Design review of a nanobody against a Methylobacterium DUF6894 domain-containing protein

The binder covers a surface of the DUF6894 domain-containing protein from Methylobacterium where a helix lies beside beta strands and their loops. The site mixes nonpolar side chains, charged ones and exposed backbone.

Target sequence: MPRFFIDTDDSAHVIIDEDGAEYRDLASAEDMAMRTLPEMAQSRHPARNWREISATVRDEAGVIRFRASLALTVERVRLDRNAPEKAAA

Starting nanobody, numbered sequentially along the chain: QVQLVESGGGLVQAGGSLRLSCAASGALSSLVIVTWFRQAPGKEREFVAAVDWDESFITYLPSVKGRFTISRDNAKNTVYLQMSSLKPEDTAVYYCGGAKYVLSFRRNSPDYWGQGTQVTVSS

This is the structural model for those sequences.
């Protein structure tokens, strides 16, 4: 079974996969990388309005064979904005 | 909710073989990776082997590679650890762990644990 390395970047931390693992094929390594994206999106971060997370598959030669990413956008809605605005003089 | 039950442990002479079973109840399909760990008396629990649901991903502790084989049987909802060429240093309680998340596996912190099965290898 070929060996691949899956690196992850959750916009706060980059984790390099130094050991790798054996997979049936490249598609299997891609599938594993894809599974990490929603898990990283669930992790807590300091109050951020935007973040990008990614997973990258490298082969034994160090060549990038696959990369997937998610972008998360946050909008904070203020409920106390129903009060009338002060008129400008 | 998943319950994991190990079986197949016992006493065996050095050079012998044992096959451990990790039977899942409930939704084993919710577990991305199943891992075998072991813990010898007075030592920390250590990783032994892991497999994903369809055996597209398999990894081993270097000291057991070539001697142990992890596998699964979909019809029986069970993950196996075939141990051969056993040594006294393989003596431990063997635990099956199930991870719902890949990141739980990468941290050696599975979400579900079995109760363990004792393997004793005599010289």
């Amino acid at each position: 079974m070929p060996r691949f390395f899956i690196d992850t970047d959750d916009s706060a931390h980059v984790i390099i996969d130094e050991d790798g693992a054996e997979y049936r094929d490249l598609a299997s390594a891609e599938d594993m990388a894809m599974r990490t994206l929603p898990e990283m999106a669930q992790s807590r971060h300091p109050a951020r309005n935007w973040r990008e997370i990614s997973a990258t598959v490298r082969d034994e030669a160090g060549v990038i064979r696959f990369r997937a990413s998610l972008a998360l956008t946050v909008e904070r809605v203020r409920l106390d904005r129903n009060a009338p605005e002060k008129a400008a003089a | 909710q998943v319950q994991l039950v190990e079986s197949g442990g016992g006493l065996v002479q050095a050079g012998g073989s044992l096959r451990l079973s990790c039977a899942a109840s409930g939704a084993l399909s919710s577990l991305v990776i199943v891992t075998w760990f072991r813990q010898a008396p007075g030592k920390e629990r250590e990783f032994v082997a892991a497999v994903d649901w369809d055996e597209s991903f398999i990894t081993y502790l270097p000291s057991v590679k070539g001697r142990f084989t992890i596998s699964r049987d979909n019809a029986k909802n069970t993950v196996y650890l075939q141990m051969s060429s056993l040594k006294p240093e393989d003596t431990a309680v063997y635990y099956c762990g199930g991870a719902k998340y890949v990141l739980s596996f990468r941290r050696n912190s599975p979400d579900y644990w079995g109760q363990g099965t004792q393997v004793t290898v005599s010289s």

All structures here are computer models, and the effects on binding are predicted from them, not measured. Initially, the binder's CDR2 pairs with the backbone of target Glu22 and Arg24, while CDR3 lies against the helix from Met32 to Met40. Each mutant is built on and compared with the best design so far, called the reference.

The first mutant changes aspartate 54 to tryptophan in CDR2 and valine 102 to asparagine in CDR3. Asp54 makes a backbone hydrogen bond to target Arg24, and Val102 rests on target Met32, Arg35 and Thr36. The pair is predicted to be deleterious. No reliable binding pose emerges, and neither edit can be blamed alone.

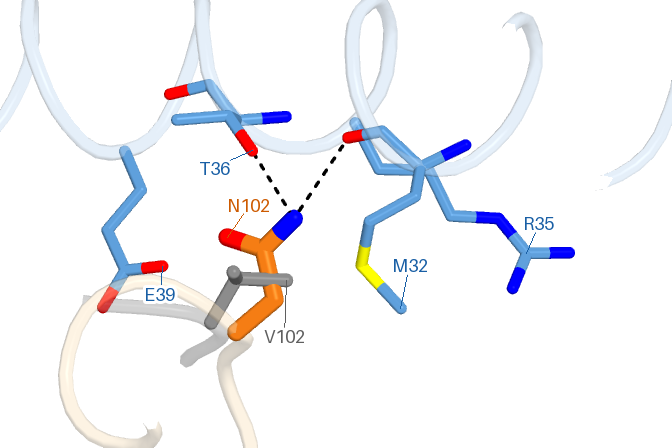
Valine 102 to asparagine, with the old side chain gray, the new one orange, and target Met32, Arg35, Thr36 and Glu39 blue. In every panel, a dashed line is a polar contact in that particular model; the discussion ignores those that don't recur across predictions.

Phenylalanine 57 to leucine replaces a CDR2 ring touching target Ala21, Tyr23 and Met32. The prediction is neutral, and the reference stays. Leucine reaches the same residues, suggesting that this nonpolar patch does not require an aromatic partner.

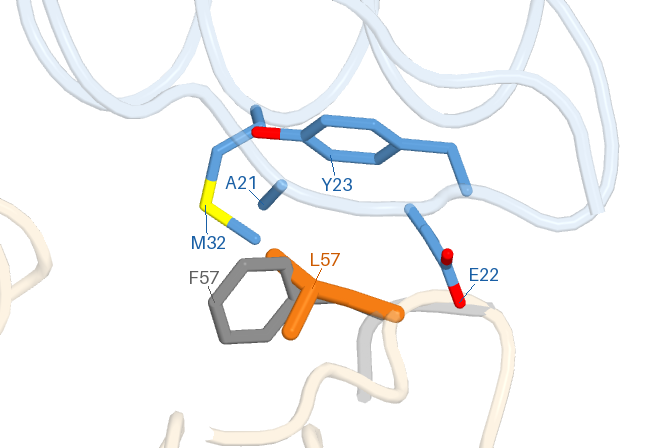
Phenylalanine 57 to leucine, beside target Ala21, Tyr23 and Met32.

The next mutant combines phenylalanine 57 to leucine, on that patch, with valine 102 to isoleucine, on the target helix. It is predicted to be beneficial, and both edits are carried forward. Ile102 touches target Met32, Arg35 and Glu39 and keeps its backbone hydrogen bond to Glu39, while binder Leu103 gains target Thr36. Since Leu57 alone is neutral, the gain probably comes from isoleucine filling more space against the helix.

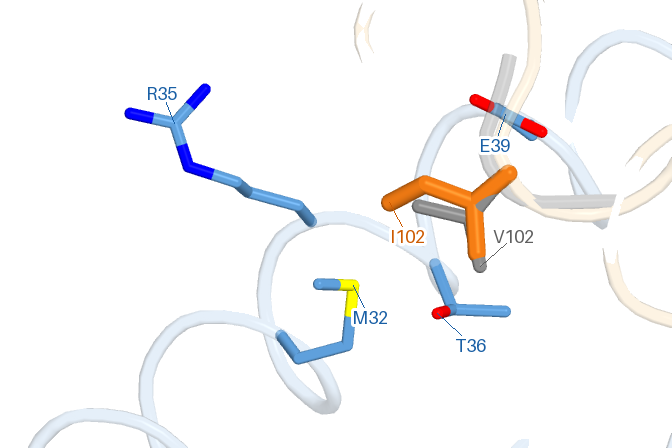
Valine 102 to isoleucine, against target Met32, Arg35, Thr36 and Glu39.

Tryptophan 53 to threonine shrinks a CDR2 residue with no consistent target contact. The predicted effect is beneficial, making this the reference. Thr53 also stays off the target, though binder Arg106 gains a salt bridge to target Asp17. Direct contacts do not explain the gain; the loop may settle differently.

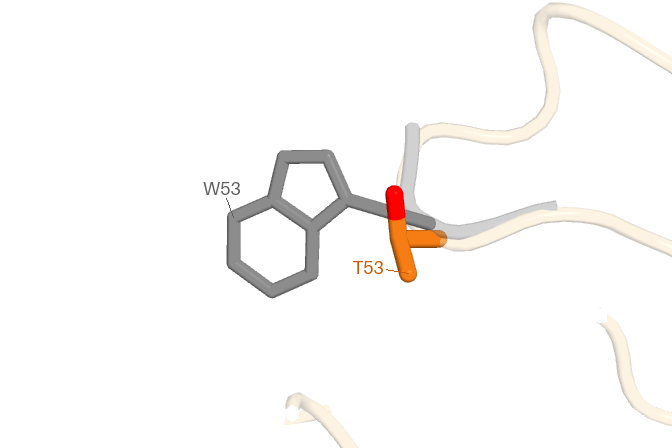
Tryptophan 53 to threonine, with no target residue near enough to show.

Isoleucine 102 to valine trims the side chain lying on target Met32, Arg35 and Glu39. This is predicted to be strongly deleterious. Valine keeps the backbone bond but packs only against target Met32 and Thr36, supporting the idea that isoleucine's extra carbon improves the fit.

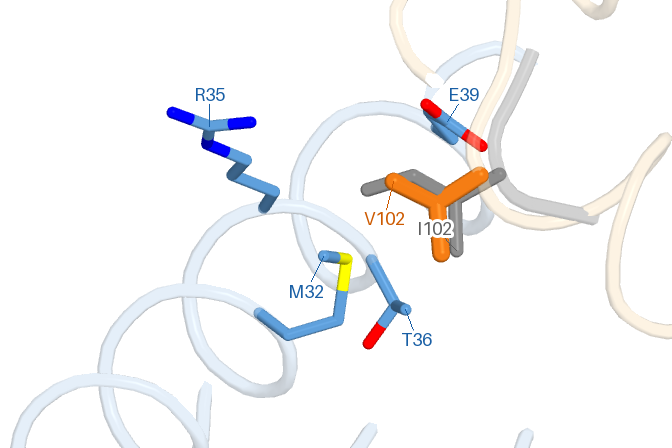
Isoleucine 102 to valine, against target Met32, Arg35, Thr36 and Glu39.

In CDR3, tyrosine 101 to asparagine removes a ring resting on target Glu39. A strongly deleterious effect is predicted. Asparagine still touches Glu39, but may cover its side chain less well than a broad ring does.

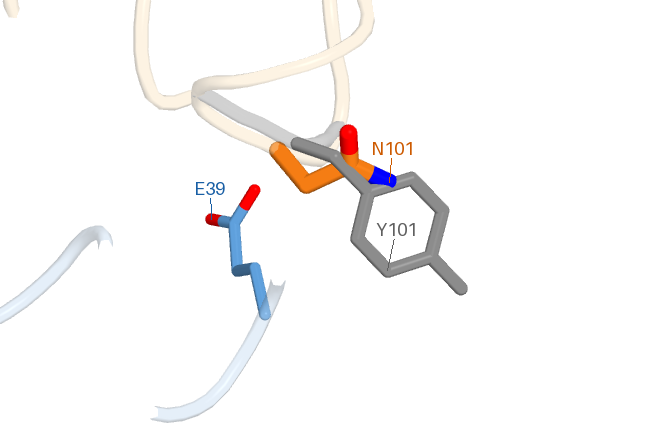
Tyrosine 101 to asparagine, beside target Glu39.

Leucine 103 to phenylalanine enlarges a CDR3 residue seated among target Thr36, Glu39 and Met40. The mutant is predicted to be strongly deleterious. The backbone bond to Glu39 survives, but the ring packs only against Met40, so it probably fits the helix surface poorly.

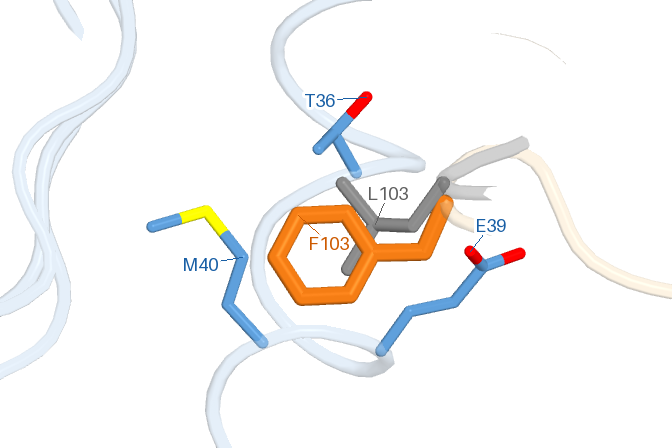
Leucine 103 to phenylalanine, among target Thr36, Glu39 and Met40.

Tyrosine 101 to isoleucine swaps the ring on target Glu39 for a branched hydrocarbon. The prediction is deleterious. Contact with Glu39 remains, while binder Arg106 loses its salt bridge. Nonpolar character alone apparently cannot replace tyrosine.

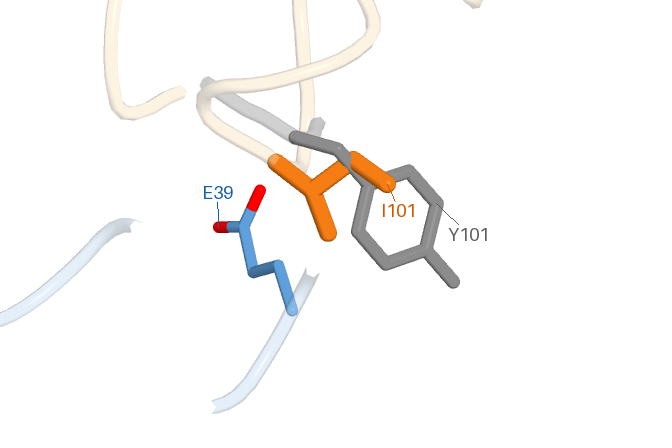
Tyrosine 101 to isoleucine, beside target Glu39.

Serine 56 to glycine and isoleucine 58 to phenylalanine alter CDR2 residues paired with the backbone of target Arg24 and Glu22, respectively; Ile58 also touches target Met1. Together they are predicted to be strongly deleterious. Those contacts persist, but binder Thr59 leaves target Ala21 and binder Arg106 loses its salt bridge. Glycine's flexibility or the ring's bulk could be responsible.

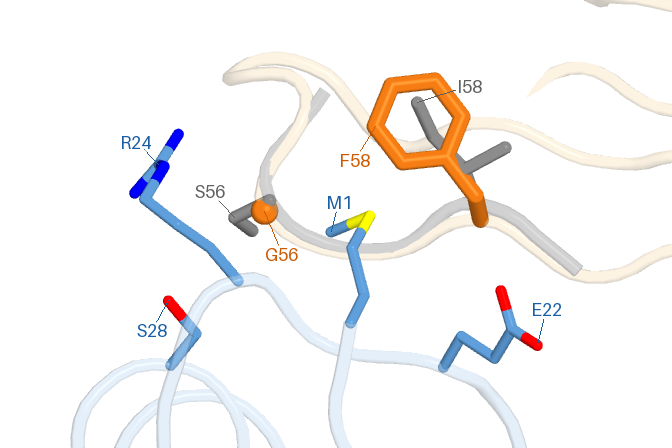
Serine 56 to glycine and isoleucine 58 to phenylalanine, near target Met1, Glu22 and Arg24.

Another mutant joins serine 56 to alanine, opposite target Arg24, with leucine 57 to tyrosine, where the reference touches target Ala21 and Tyr23. The predicted result is strongly deleterious. Tyr57 adds target Met32, and binder Asp52 forms a salt bridge with target Arg35 as the one to Asp17 disappears. The added contacts evidently do not compensate, and the two edits cannot be separated.

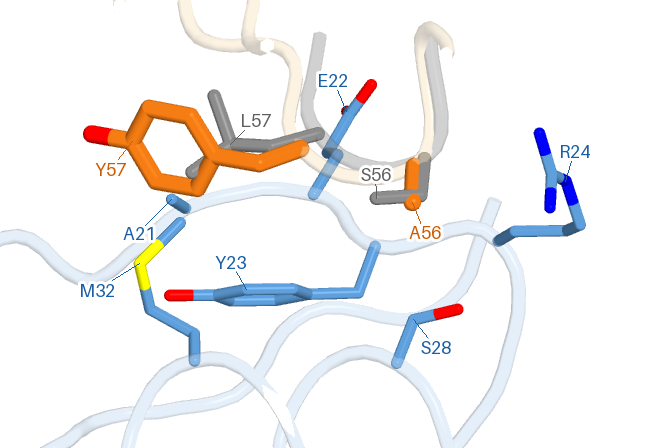
Leucine 57 to tyrosine and serine 56 to alanine, near target Ala21, Tyr23, Arg24 and Met32.

Leucine 57 to methionine, over target Ala21 and Tyr23, comes with tyrosine 101 to glycine, over target Glu39. This combination is predicted to be strongly deleterious. Methionine keeps leucine's partners, whereas glycine hardly reaches Glu39 and neighboring CDR3 contacts shift. Losing the ring plausibly contributes, though methionine may also cost something.

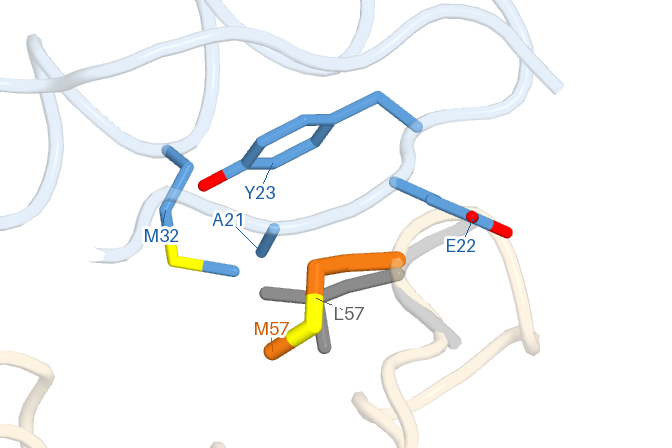
Leucine 57 to methionine, beside target Ala21, Tyr23 and Met32.

Leucine 57 to valine shortens the side chain spanning target Ala21 and Tyr23. The prediction is strongly deleterious. Valine retains only Tyr23 and seems too short to span the patch.

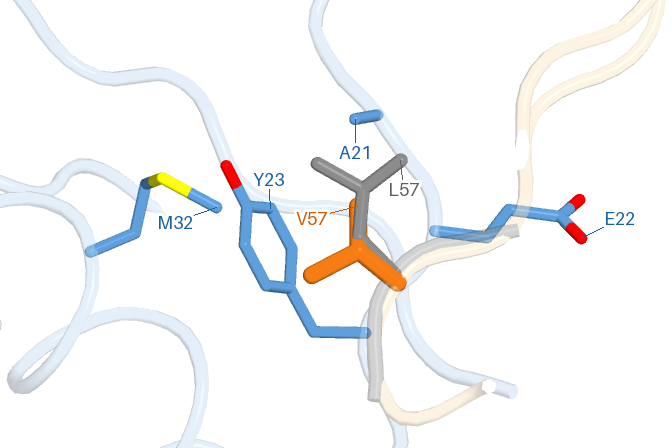
Leucine 57 to valine, beside target Ala21, Tyr23 and Met32.

Leucine 103 to arginine puts a charge where leucine meets target Thr36, Glu39 and Met40. It is predicted to be deleterious. Arginine forms a salt bridge with Glu39 but gives up leucine's packing, which is probably worth more here.

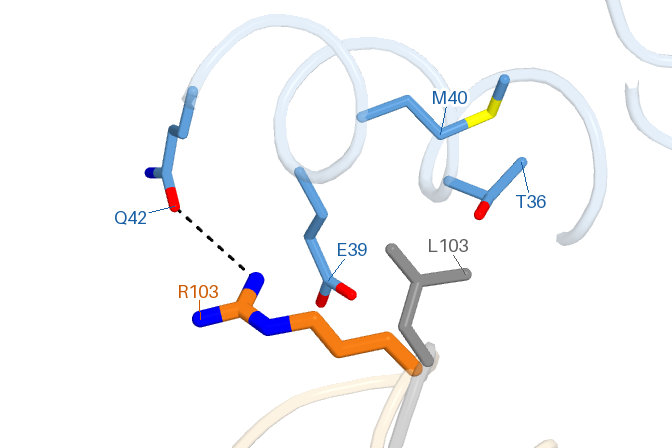
Leucine 103 to arginine, near target Thr36, Glu39, Met40 and Gln42.

Leucine 57 to phenylalanine restores the starting residue over target Ala21 and Tyr23. In this background the predicted effect is deleterious. The ring adds target Met32, and binder Asp54 gains a salt bridge to target Arg24 while binder Arg106 loses its own. Given the earlier neutral exchange, the preference for leucine seems to depend on surrounding edits.

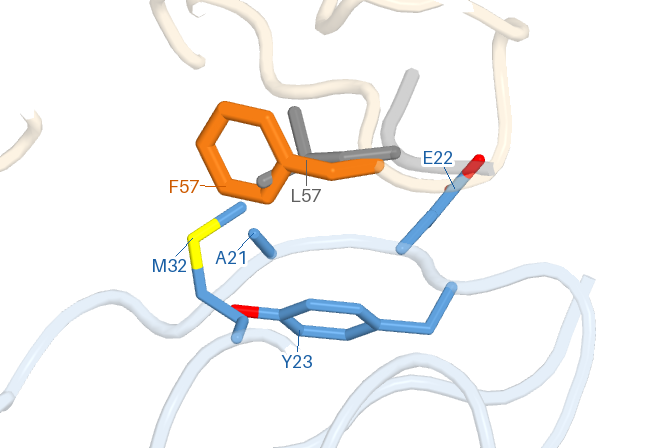
Leucine 57 to phenylalanine, beside target Ala21, Tyr23 and Met32.

Leucine 57 to isoleucine moves the branch point of the side chain on target Ala21 and Tyr23. A strongly deleterious result is predicted. Isoleucine touches target Tyr23 and Met32 but, like valine, misses Ala21, suggesting that branching next to the backbone suits this patch poorly.

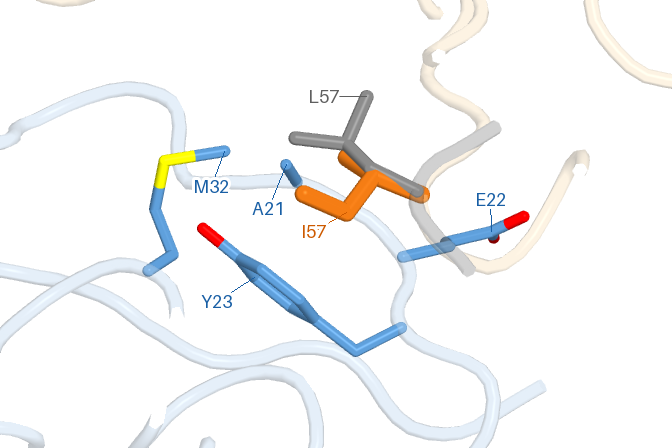
Leucine 57 to isoleucine, beside target Ala21, Tyr23 and Met32.

Isoleucine 58 to tryptophan enlarges the residue that touches target Met1 and pairs with target Glu22. The edit is predicted to be deleterious. Tryptophan keeps both interactions and also reaches target Arg24, so the contacts leave the loss unexplained.

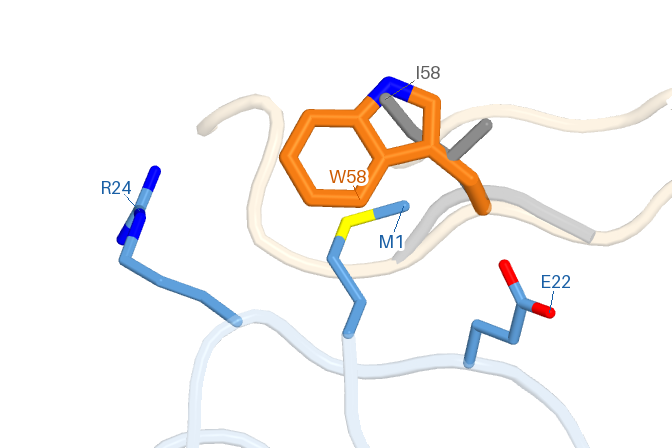
Isoleucine 58 to tryptophan, near target Met1, Glu22 and Arg24.

Isoleucine 102 to serine puts a small polar group where isoleucine meets target Met32, Arg35 and Glu39. The prediction is strongly deleterious. The model yields no dependable pose, consistent with the loss of a nonpolar anchor.

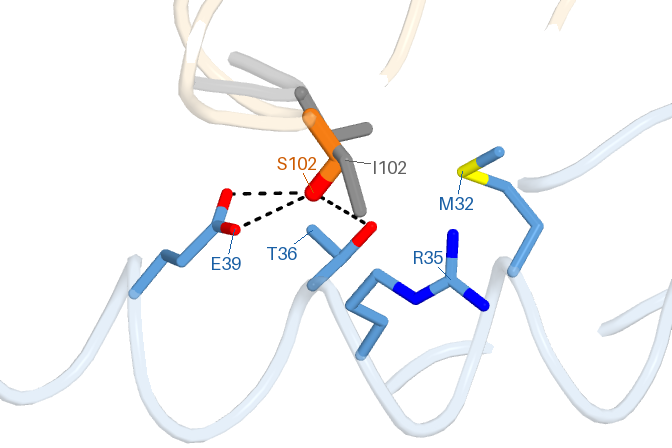
Isoleucine 102 to serine, with target Met32, Arg35, Thr36 and Glu39.

Arginine 106 to leucine removes a CDR3 side chain that hydrogen bonds to the backbone of target Ile6 and forms the salt bridge with target Asp17. This is predicted to be beneficial, and the mutant becomes the reference. Leu106 packs against Ile6, binder Ile33 and Asp52 meet target Met32, and binder Lys65 no longer sits near the like charge of target Arg3. Nonpolar packing may outweigh polar bonds that require arginine to shed water.

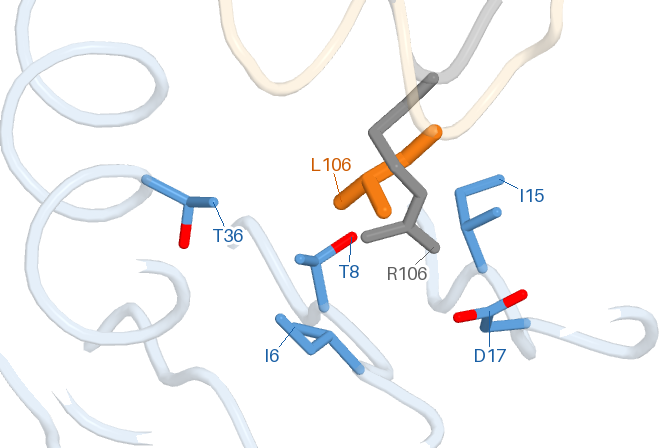
Arginine 106 to leucine, near target Ile6, Thr8, Ile15 and Asp17.

Tyrosine 101 to serine keeps a hydroxyl but removes the ring on target Glu39. The predicted effect is deleterious. Serine still touches Glu39, while binder Ile33 loses target Met32. A hydroxyl appears to be no substitute for the ring's broad surface.

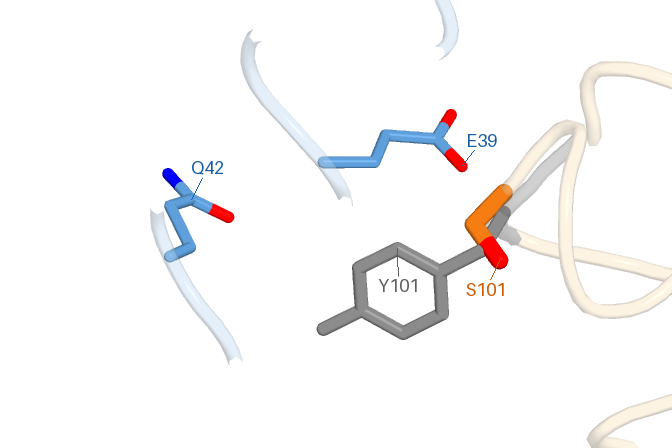
Tyrosine 101 to serine, beside target Glu39 and Gln42.

The best design overall carries tryptophan 53 to threonine, phenylalanine 57 to leucine, valine 102 to isoleucine and arginine 106 to leucine. Together these edits are predicted to be strongly beneficial relative to the start, and the interface is modeled with confidence.

Final sequence: QVQLVESGGGLVQAGGSLRLSCAASGALSSLVIVTWFRQAPGKEREFVAAVDTDESLITYLPSVKGRFTISRDNAKNTVYLQMSSLKPEDTAVYYCGGAKYILSFLRNSPDYWGQGTQVTVSS

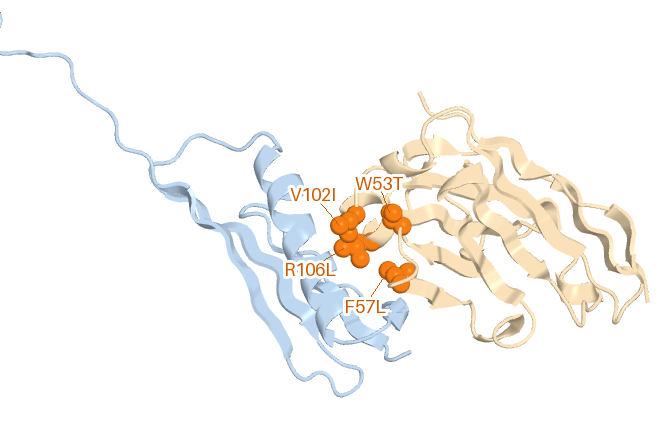
The final complex, with the target pale blue, the binder pale orange and side chains that differ from the start as orange spheres.

On the target helix, the predictions favor closely fitted CDR3 side chains: tyrosine at binder position 101 over Glu39, isoleucine at 102 against Met32, Arg35 and Thr36, and leucine at 103 among Thr36, Glu39 and Met40. At 106, they prefer leucine on target Ile6 to a salt-bridging arginine. In CDR2, the favored design keeps the backbone pairing of Ser56 and Ile58 with target Arg24 and Glu22, places leucine at 57 across target Ala21, Tyr23 and Met32, and has threonine instead of tryptophan at 53.

The predictions argue against removing the ring at binder position 101, shrinking 102, putting phenylalanine or arginine at 103, branching next to the backbone at 57, and adding tryptophan's bulk at 58. On this surface, they favor a nonpolar side chain of matching shape over extra bulk or an extra salt bridge.